Side-chain replacements in a minibinder against a glutaredoxin domain-containing protein

The target is a glutaredoxin domain-containing protein, shown here with this sequence: MIQPGENGMEKMEFPEYIEELATKVEGKNDKRDMIAFTLSTCQWCKKFKRYMEEHDVAFRYVDVDQIDPNDKAQILNFLRNSFSNRISYPFLICEGEAVVGYNPNKYEELLEG

The starting minibinder has this sequence: SEEFAEYTLDEEFYQEDLENAIRNVEDYMQTAKDEGSEYLYRKARRLYYKLRYLYETNDRSLFEEAKEAFKELMELNKEMDELEEENSQ

A model of the two together, with the target as the first chain:
Amino acid sequence: MIQPGENGMEKMEFPEYIEELATKVEGKNDKRDMIAFTLSTCQWCKKFKRYMEEHDVAFRYVDVDQIDPNDKAQILNFLRNSFSNRISYPFLICEGEAVVGYNPNKYEELLEG
Amino acid sequence: SEEFAEYTLDEEFYQEDLENAIRNVEDYMQTAKDEGSEYLYRKARRLYYKLRYLYETNDRSLFEEAKEAFKELMELNKEMDELEEENSQ
């Protein structure tokens, strides 16, 4: 198993190709393991990124409209196989829990807990 | 390493990509109206109807037309970002 020590989280292992594709954003709020799947053209995704940056949250994201088609297809299939949620953007995964759509009330809960 | 200037339009997810683009442009139209940009509103509206035509027709022989529409989407996306930055001052 890789990366056991960065946040001490062992919730869900992402395939390495996803982690290599992700853009990493630094932040002081780094207790929760957060990765989001987004579209570069989606205003709600832009609001999500702004929310996390304004709250100094460490997270990473993949704009699925900005990667190779084969990687996009693999990611979408991974999400479909791993979660029961319908794929919609932003699609946040925090320690195995999916938060689909722009939901700042839920983000606040994740950051407090 | 993330310099895909073009929207990744995938043949397997063609209808999903069109649906997402339509929703994105609907939001652009609303933002342009709220911010008072008649130019960007009309540009977004023209793209909206082009995307709707592609979506409703669901005709893969139009894939090249779809690629051009997604290039327009990326251009509009940049212009919308610039509008919002200017009005946040």

All structures and changes in binding described here are computed predictions, not experimental observations.

The first mutant carries A5L, in the binder's N-terminal loop, where Ala5 only grazes the target's Gln66. It ranks better than the starting design. Leu5 rests against Gln66, probably because its longer side chain spans a gap that a methyl group leaves open. This mutant becomes the template, the best design so far and the one on which further replacements are made.

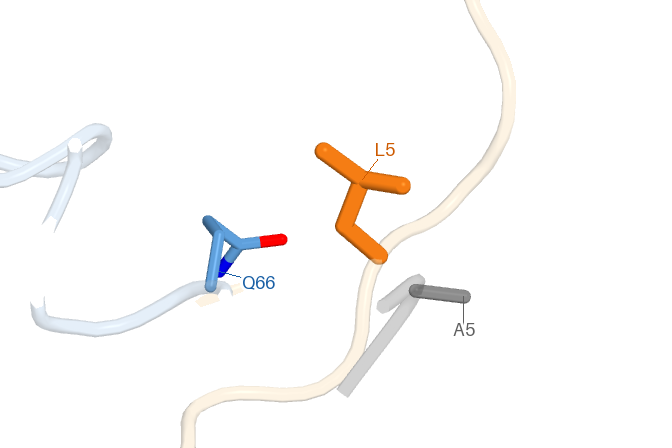
A5L beside the target's Gln66, with the old side chain in gray, the new one in orange and the target in blue. The close-ups each come from a single predicted structure, whose polar contacts are dashed; the text counts only contacts that most of the models share.

E16D shortens an acidic side chain in the binder's first helix, where Glu16 forms a salt bridge with the target's Arg80. The mutant ranks about level with the template. Asp16 keeps the charge but finds no lasting partner on the target, which suggests that this salt bridge contributes little. The template stays as it is.

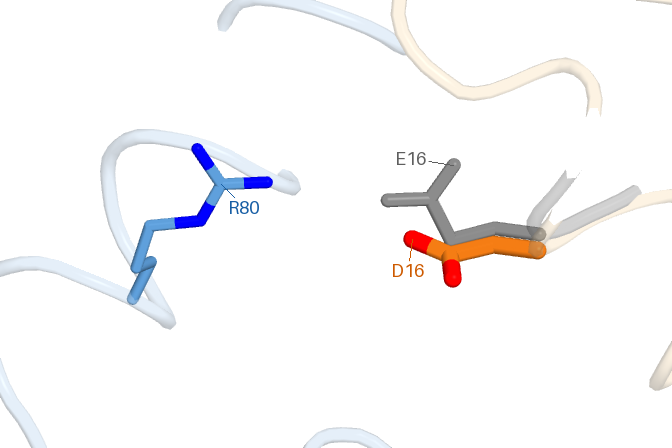
E16D with the target's Arg80.

Y7F removes the hydroxyl from Tyr7, a binder loop residue that lies against the target's Thr41 and Asp65. The replacement is computed to be strongly unfavorable and is dropped. Phe7 still meets Asp65 but no longer Thr41. The hydroxyl may supply the reach and polarity needed beside that threonine, although no hydrogen bond is assigned to it.

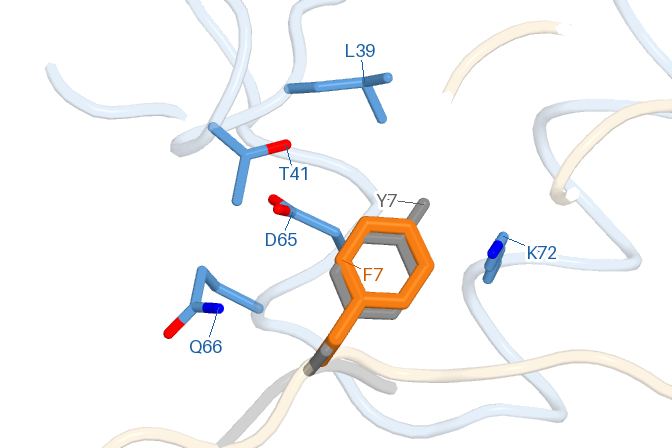
Y7F among the target's Leu39, Thr41, Asp65, Gln66 and Lys72.

Y7V puts a small, branched side chain in place of the same tyrosine, which bridges the target's Thr41 and Asp65. This mutant ranks far lower than the template. Val7 merely brushes the target's Pro69. Nearby, the binder's Glu6 loses its backbone hydrogen bond to the target's Gln66, and the binder's Thr8 stops resting against the target's Lys72. Tyrosine thus appears to help seat the surrounding loop, and it is retained.

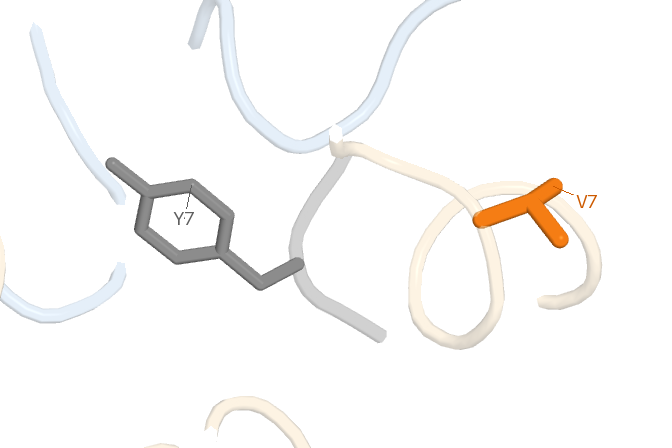
Y7V with the old binder laid onto the new pose, where no target residue is near enough to be drawn.

In the binder's first helix, Thr31 is hydrogen bonded to the target's Gln43, and T31Y exchanges it for a large aromatic residue. The mutant is expected to be a much weaker binder and is set aside. Tyr31 makes only glancing contact with Gln43, and the hydrogen bond is gone. Both side chains have a hydroxyl, but tyrosine holds it much farther from the backbone, probably beyond the useful spot.

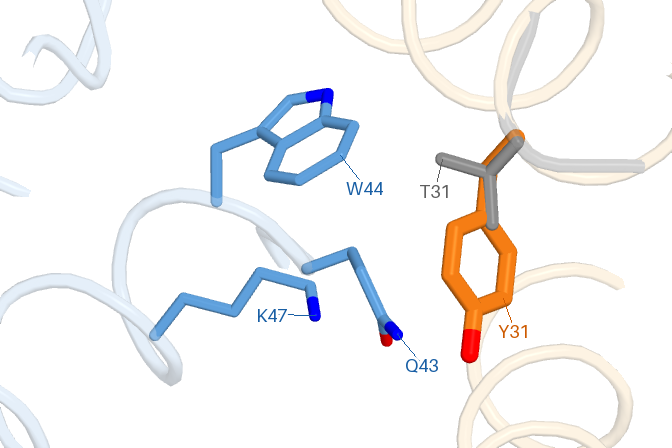
T31Y near the target's Gln43, Trp44 and Lys47, with the old binder laid onto the new pose.

F13H alters a binder loop residue whose phenyl ring lies across Ala73, Leu76 and Arg80 on a target helix. The mutant ranks far worse, so Phe13 stays. No reliable binding arrangement emerges, which leaves the contacts of His13 unknown. One possibility is that a polar ring is poorly suited to covering a largely nonpolar patch.

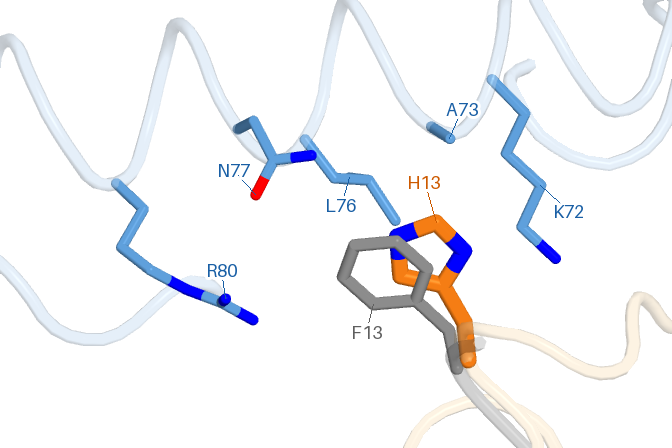
F13H laid onto the earlier design's pose, near the target's Lys72, Ala73, Leu76, Asn77 and Arg80.

Asn20, in the binder's first helix, sits against the target's Leu39 and Tyr89. N20M makes it longer and more hydrophobic, and is predicted to destabilize the complex greatly. Met20 touches the same residues, but the binder's Asn24, a helical turn away, loses its packing against the target's Thr41. The extra length may disturb the local fit, even though the neighbors look suitable for methionine. The template keeps Asn20.

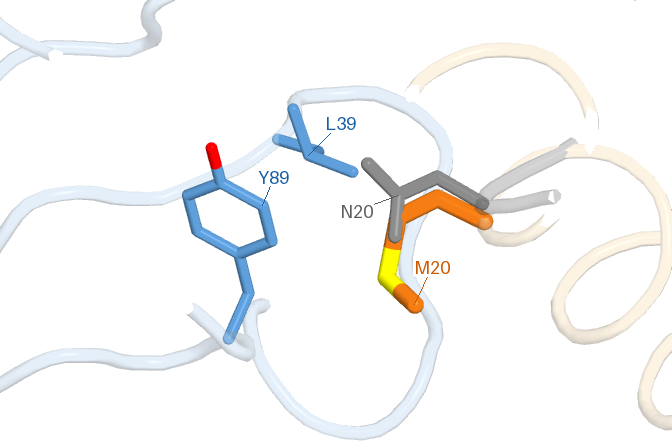
N20M with the target's Leu39 and Tyr89.

E84T falls in the binder's third helix, where Glu84 pairs with the target's Arg50 in a salt bridge. The replacement is computed to be roughly neutral. Short, uncharged Thr84 has no persistent contact with the target. Ion pairs exposed to water often give little net benefit, which may be the case here. The template is unchanged.

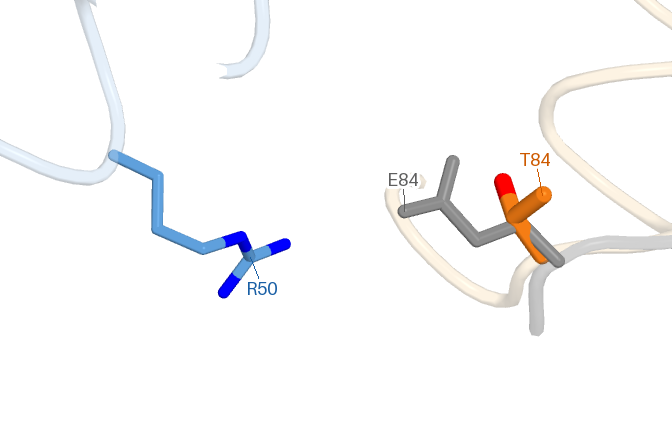
E84T with the target's Arg50.

Y7Q offers a flexible amide in place of the binder's Tyr7, the ring that rests on the target's Thr41 and Asp65. The mutant ranks far below the template and is discarded. Its placement on the target is too uncertain to assign contacts. Together with the phenylalanine and valine results, this suggests that the position needs the ring and hydroxyl together, since neither polarity nor hydrophobicity alone substitutes for them.

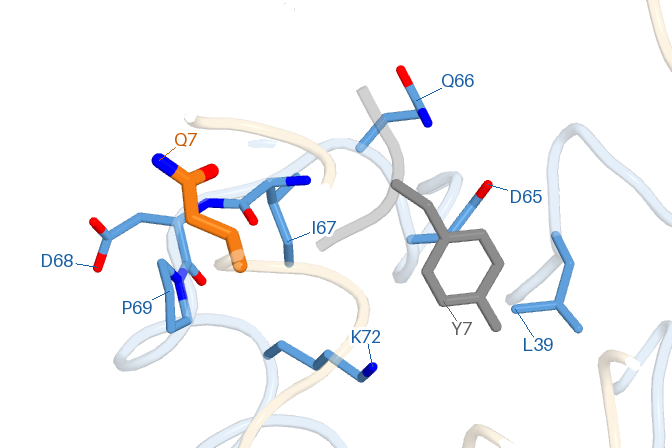
Y7Q laid onto the earlier design's pose, near the target's Leu39, Asp65, Gln66, Ile67, Asp68, Pro69 and Lys72.

F13A trims the binder's Phe13 to a methyl group, removing the ring that covers the target's Ala73, Leu76 and Arg80. A weaker binder is expected, and the replacement is not kept. Ala13 maintains no contact with the target, so lost packing is the likely cost. The penalty is smaller than with histidine, perhaps because leaving this patch uncovered is less disruptive than placing a polar ring on it.

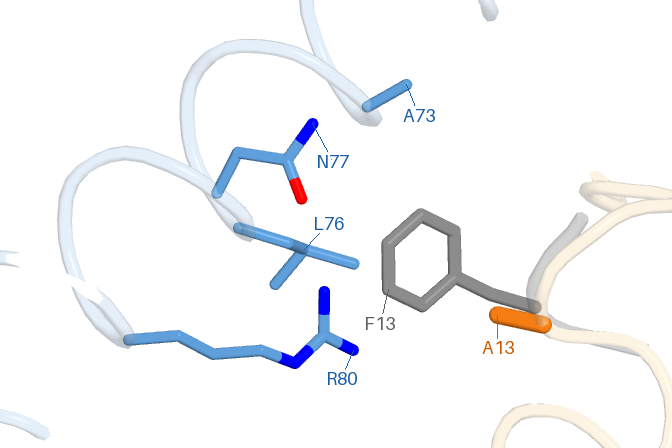
F13A near the target's Ala73, Leu76, Asn77 and Arg80.

E12A removes the carboxylate of Glu12, a binder loop residue that hydrogen bonds to the target's Asn77. It is computed to be highly unfavorable, so Glu12 remains. Ala12 has no stable hold on the target, and the binder's Thr8 loses both its backbone hydrogen bond and its packing with the target's Lys72. The glutamate may act as a tether that keeps this stretch of loop in register.

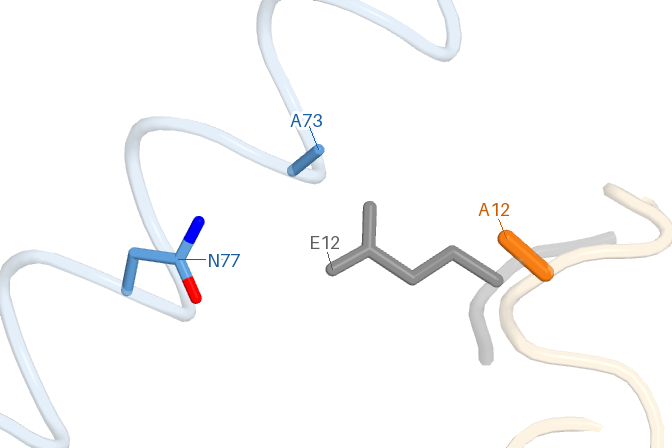
E12A with the target's Ala73 and Asn77.

D10I exchanges a charged side chain for a branched hydrocarbon in the binder's loop, where Asp10 leans against the target's Lys72. The replacement is predicted to stabilize the complex. Ile10 nestles against Pro69, Lys72 and Ala73 of the target. Proline, alanine and the carbon stem of lysine offer a nonpolar surface that probably suits isoleucine better than aspartate. The gain comes even though the binder's Phe13 loses touch with Ala73 and its Glu16 gives up the salt bridge to the target's Arg80. A5L+D10I becomes the template.

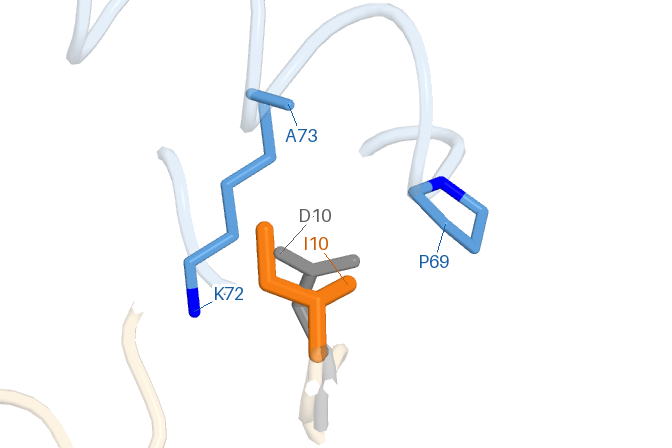
D10I with the target's Pro69, Lys72 and Ala73.

N20E introduces a negative charge where the binder's Asn20 meets the target's Leu39 and Tyr89. The mutant ranks lower than the new template and is not carried forward. Glu20 keeps the same partners, and the binder's Thr8 gains packing against the target's Ile67, so the contacts do not explain the decline. Burying a charge may be costly, but glutamate and methionine are also both longer than asparagine, which points to a preference for a compact residue.

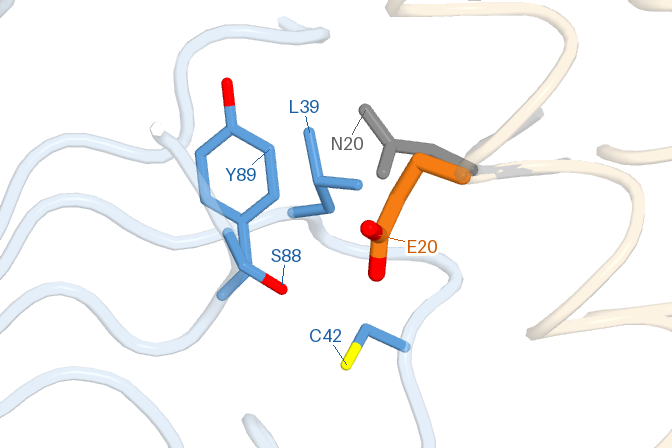
N20E among the target's Leu39, Cys42, Ser88 and Tyr89.

N24T changes a residue in the binder's first helix that hydrogen bonds to the target's Thr41 and lies against both Thr41 and Cys42. This mutant is expected to be a far weaker binder, and Asn24 is kept. Thr24 still touches Thr41, but the hydrogen bond and the Cys42 contact disappear. The binder's Tyr7 also parts from Thr41, and the binder's Asn77 loses its hydrogen bond to the backbone of the target's Ser40. The amide of Asn24 seems to organize a network around this target loop.

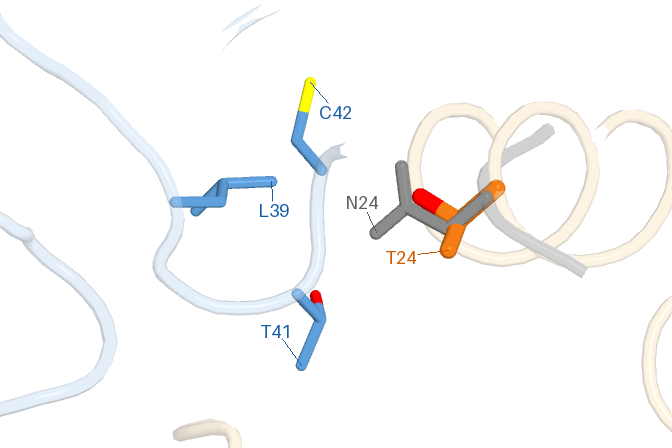
N24T with the target's Leu39, Thr41 and Cys42.

E19R reverses the charge of Glu19, which reaches from the binder's first helix to form a salt bridge with the target's Arg86. The mutant ranks about the same as the template. Arg19 puts a positive charge near Arg86, which would ordinarily be repulsive. The contacts do not account for this tolerance, though flexible side chains in water may accommodate one another. The template keeps Glu19.

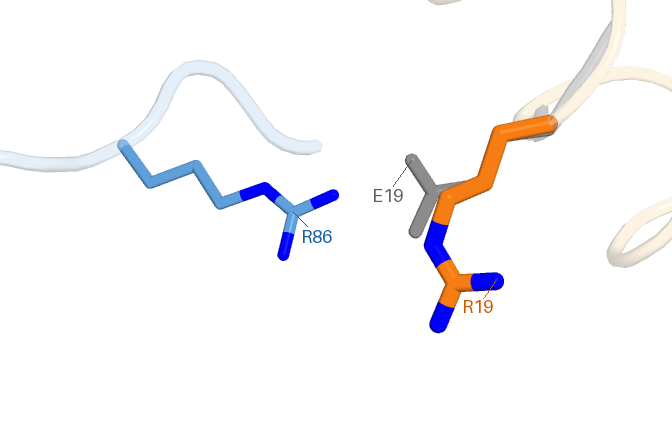
E19R with the target's Arg86.

F13W enlarges the ring of the binder's Phe13, which in the current template rests on the target's Leu76 and Arg80. The replacement is computed to make little difference. Trp13 preserves that packing and extends to the target's Ile87. Considered alongside histidine and alanine, it suggests that a large, mostly nonpolar ring is what matters, with no clear reward for further size. Phe13 is retained.

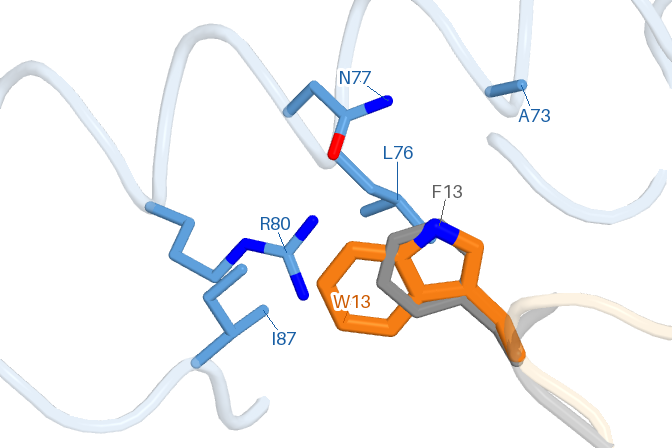
F13W among the target's Ala73, Leu76, Asn77, Arg80 and Ile87.

The best design overall is A5L+D10I, which ranks far better than the starting design and has a confidently predicted interface. Ile10 keeps its packing in this model, whereas the contact between Leu5 and the target's Gln66 is not evident, so the reason for that replacement's benefit is less certain.

The final sequence is: SEEFLEYTLIEEFYQEDLENAIRNVEDYMQTAKDEGSEYLYRKARRLYYKLRYLYETNDRSLFEEAKEAFKELMELNKEMDELEEENSQ

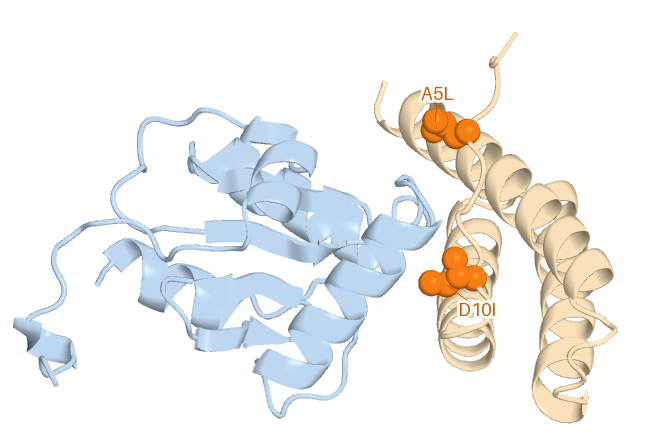
The whole final complex, with the target in pale blue, the binder in pale orange and the side chains that differ from the start as orange spheres.

Against this target, the predictions favor a precise fit around the loop containing Thr41 and the neighboring Gln43. On the binder, that means tyrosine at position 7, a compact asparagine at 20, a hydrogen-bonding asparagine at 24 and a short hydroxyl-bearing threonine at 31. The binder's Asp27, Tyr28, Leu73, Met74, Asn77 and Asp81 also engage this region in the model, although their importance is untested.

Along the target's surface from Asp65 to Arg80, the predictions favor a well-anchored binder loop with nonpolar side chains in selected places: leucine at 5, isoleucine at 10 and phenylalanine or tryptophan at 13. Glu12 supplies a hydrogen bond that appears important, and Thr8, also untested, bonds to the target's backbone. The salt bridges from binder positions 16, 19 and 84 seem individually dispensable. The changes to avoid, by these predictions, are removing the ring or hydroxyl of Tyr7, lengthening the side chain at 20, making position 13 small or polar, and giving up the hydrogen bonds at 12, 24 and 31.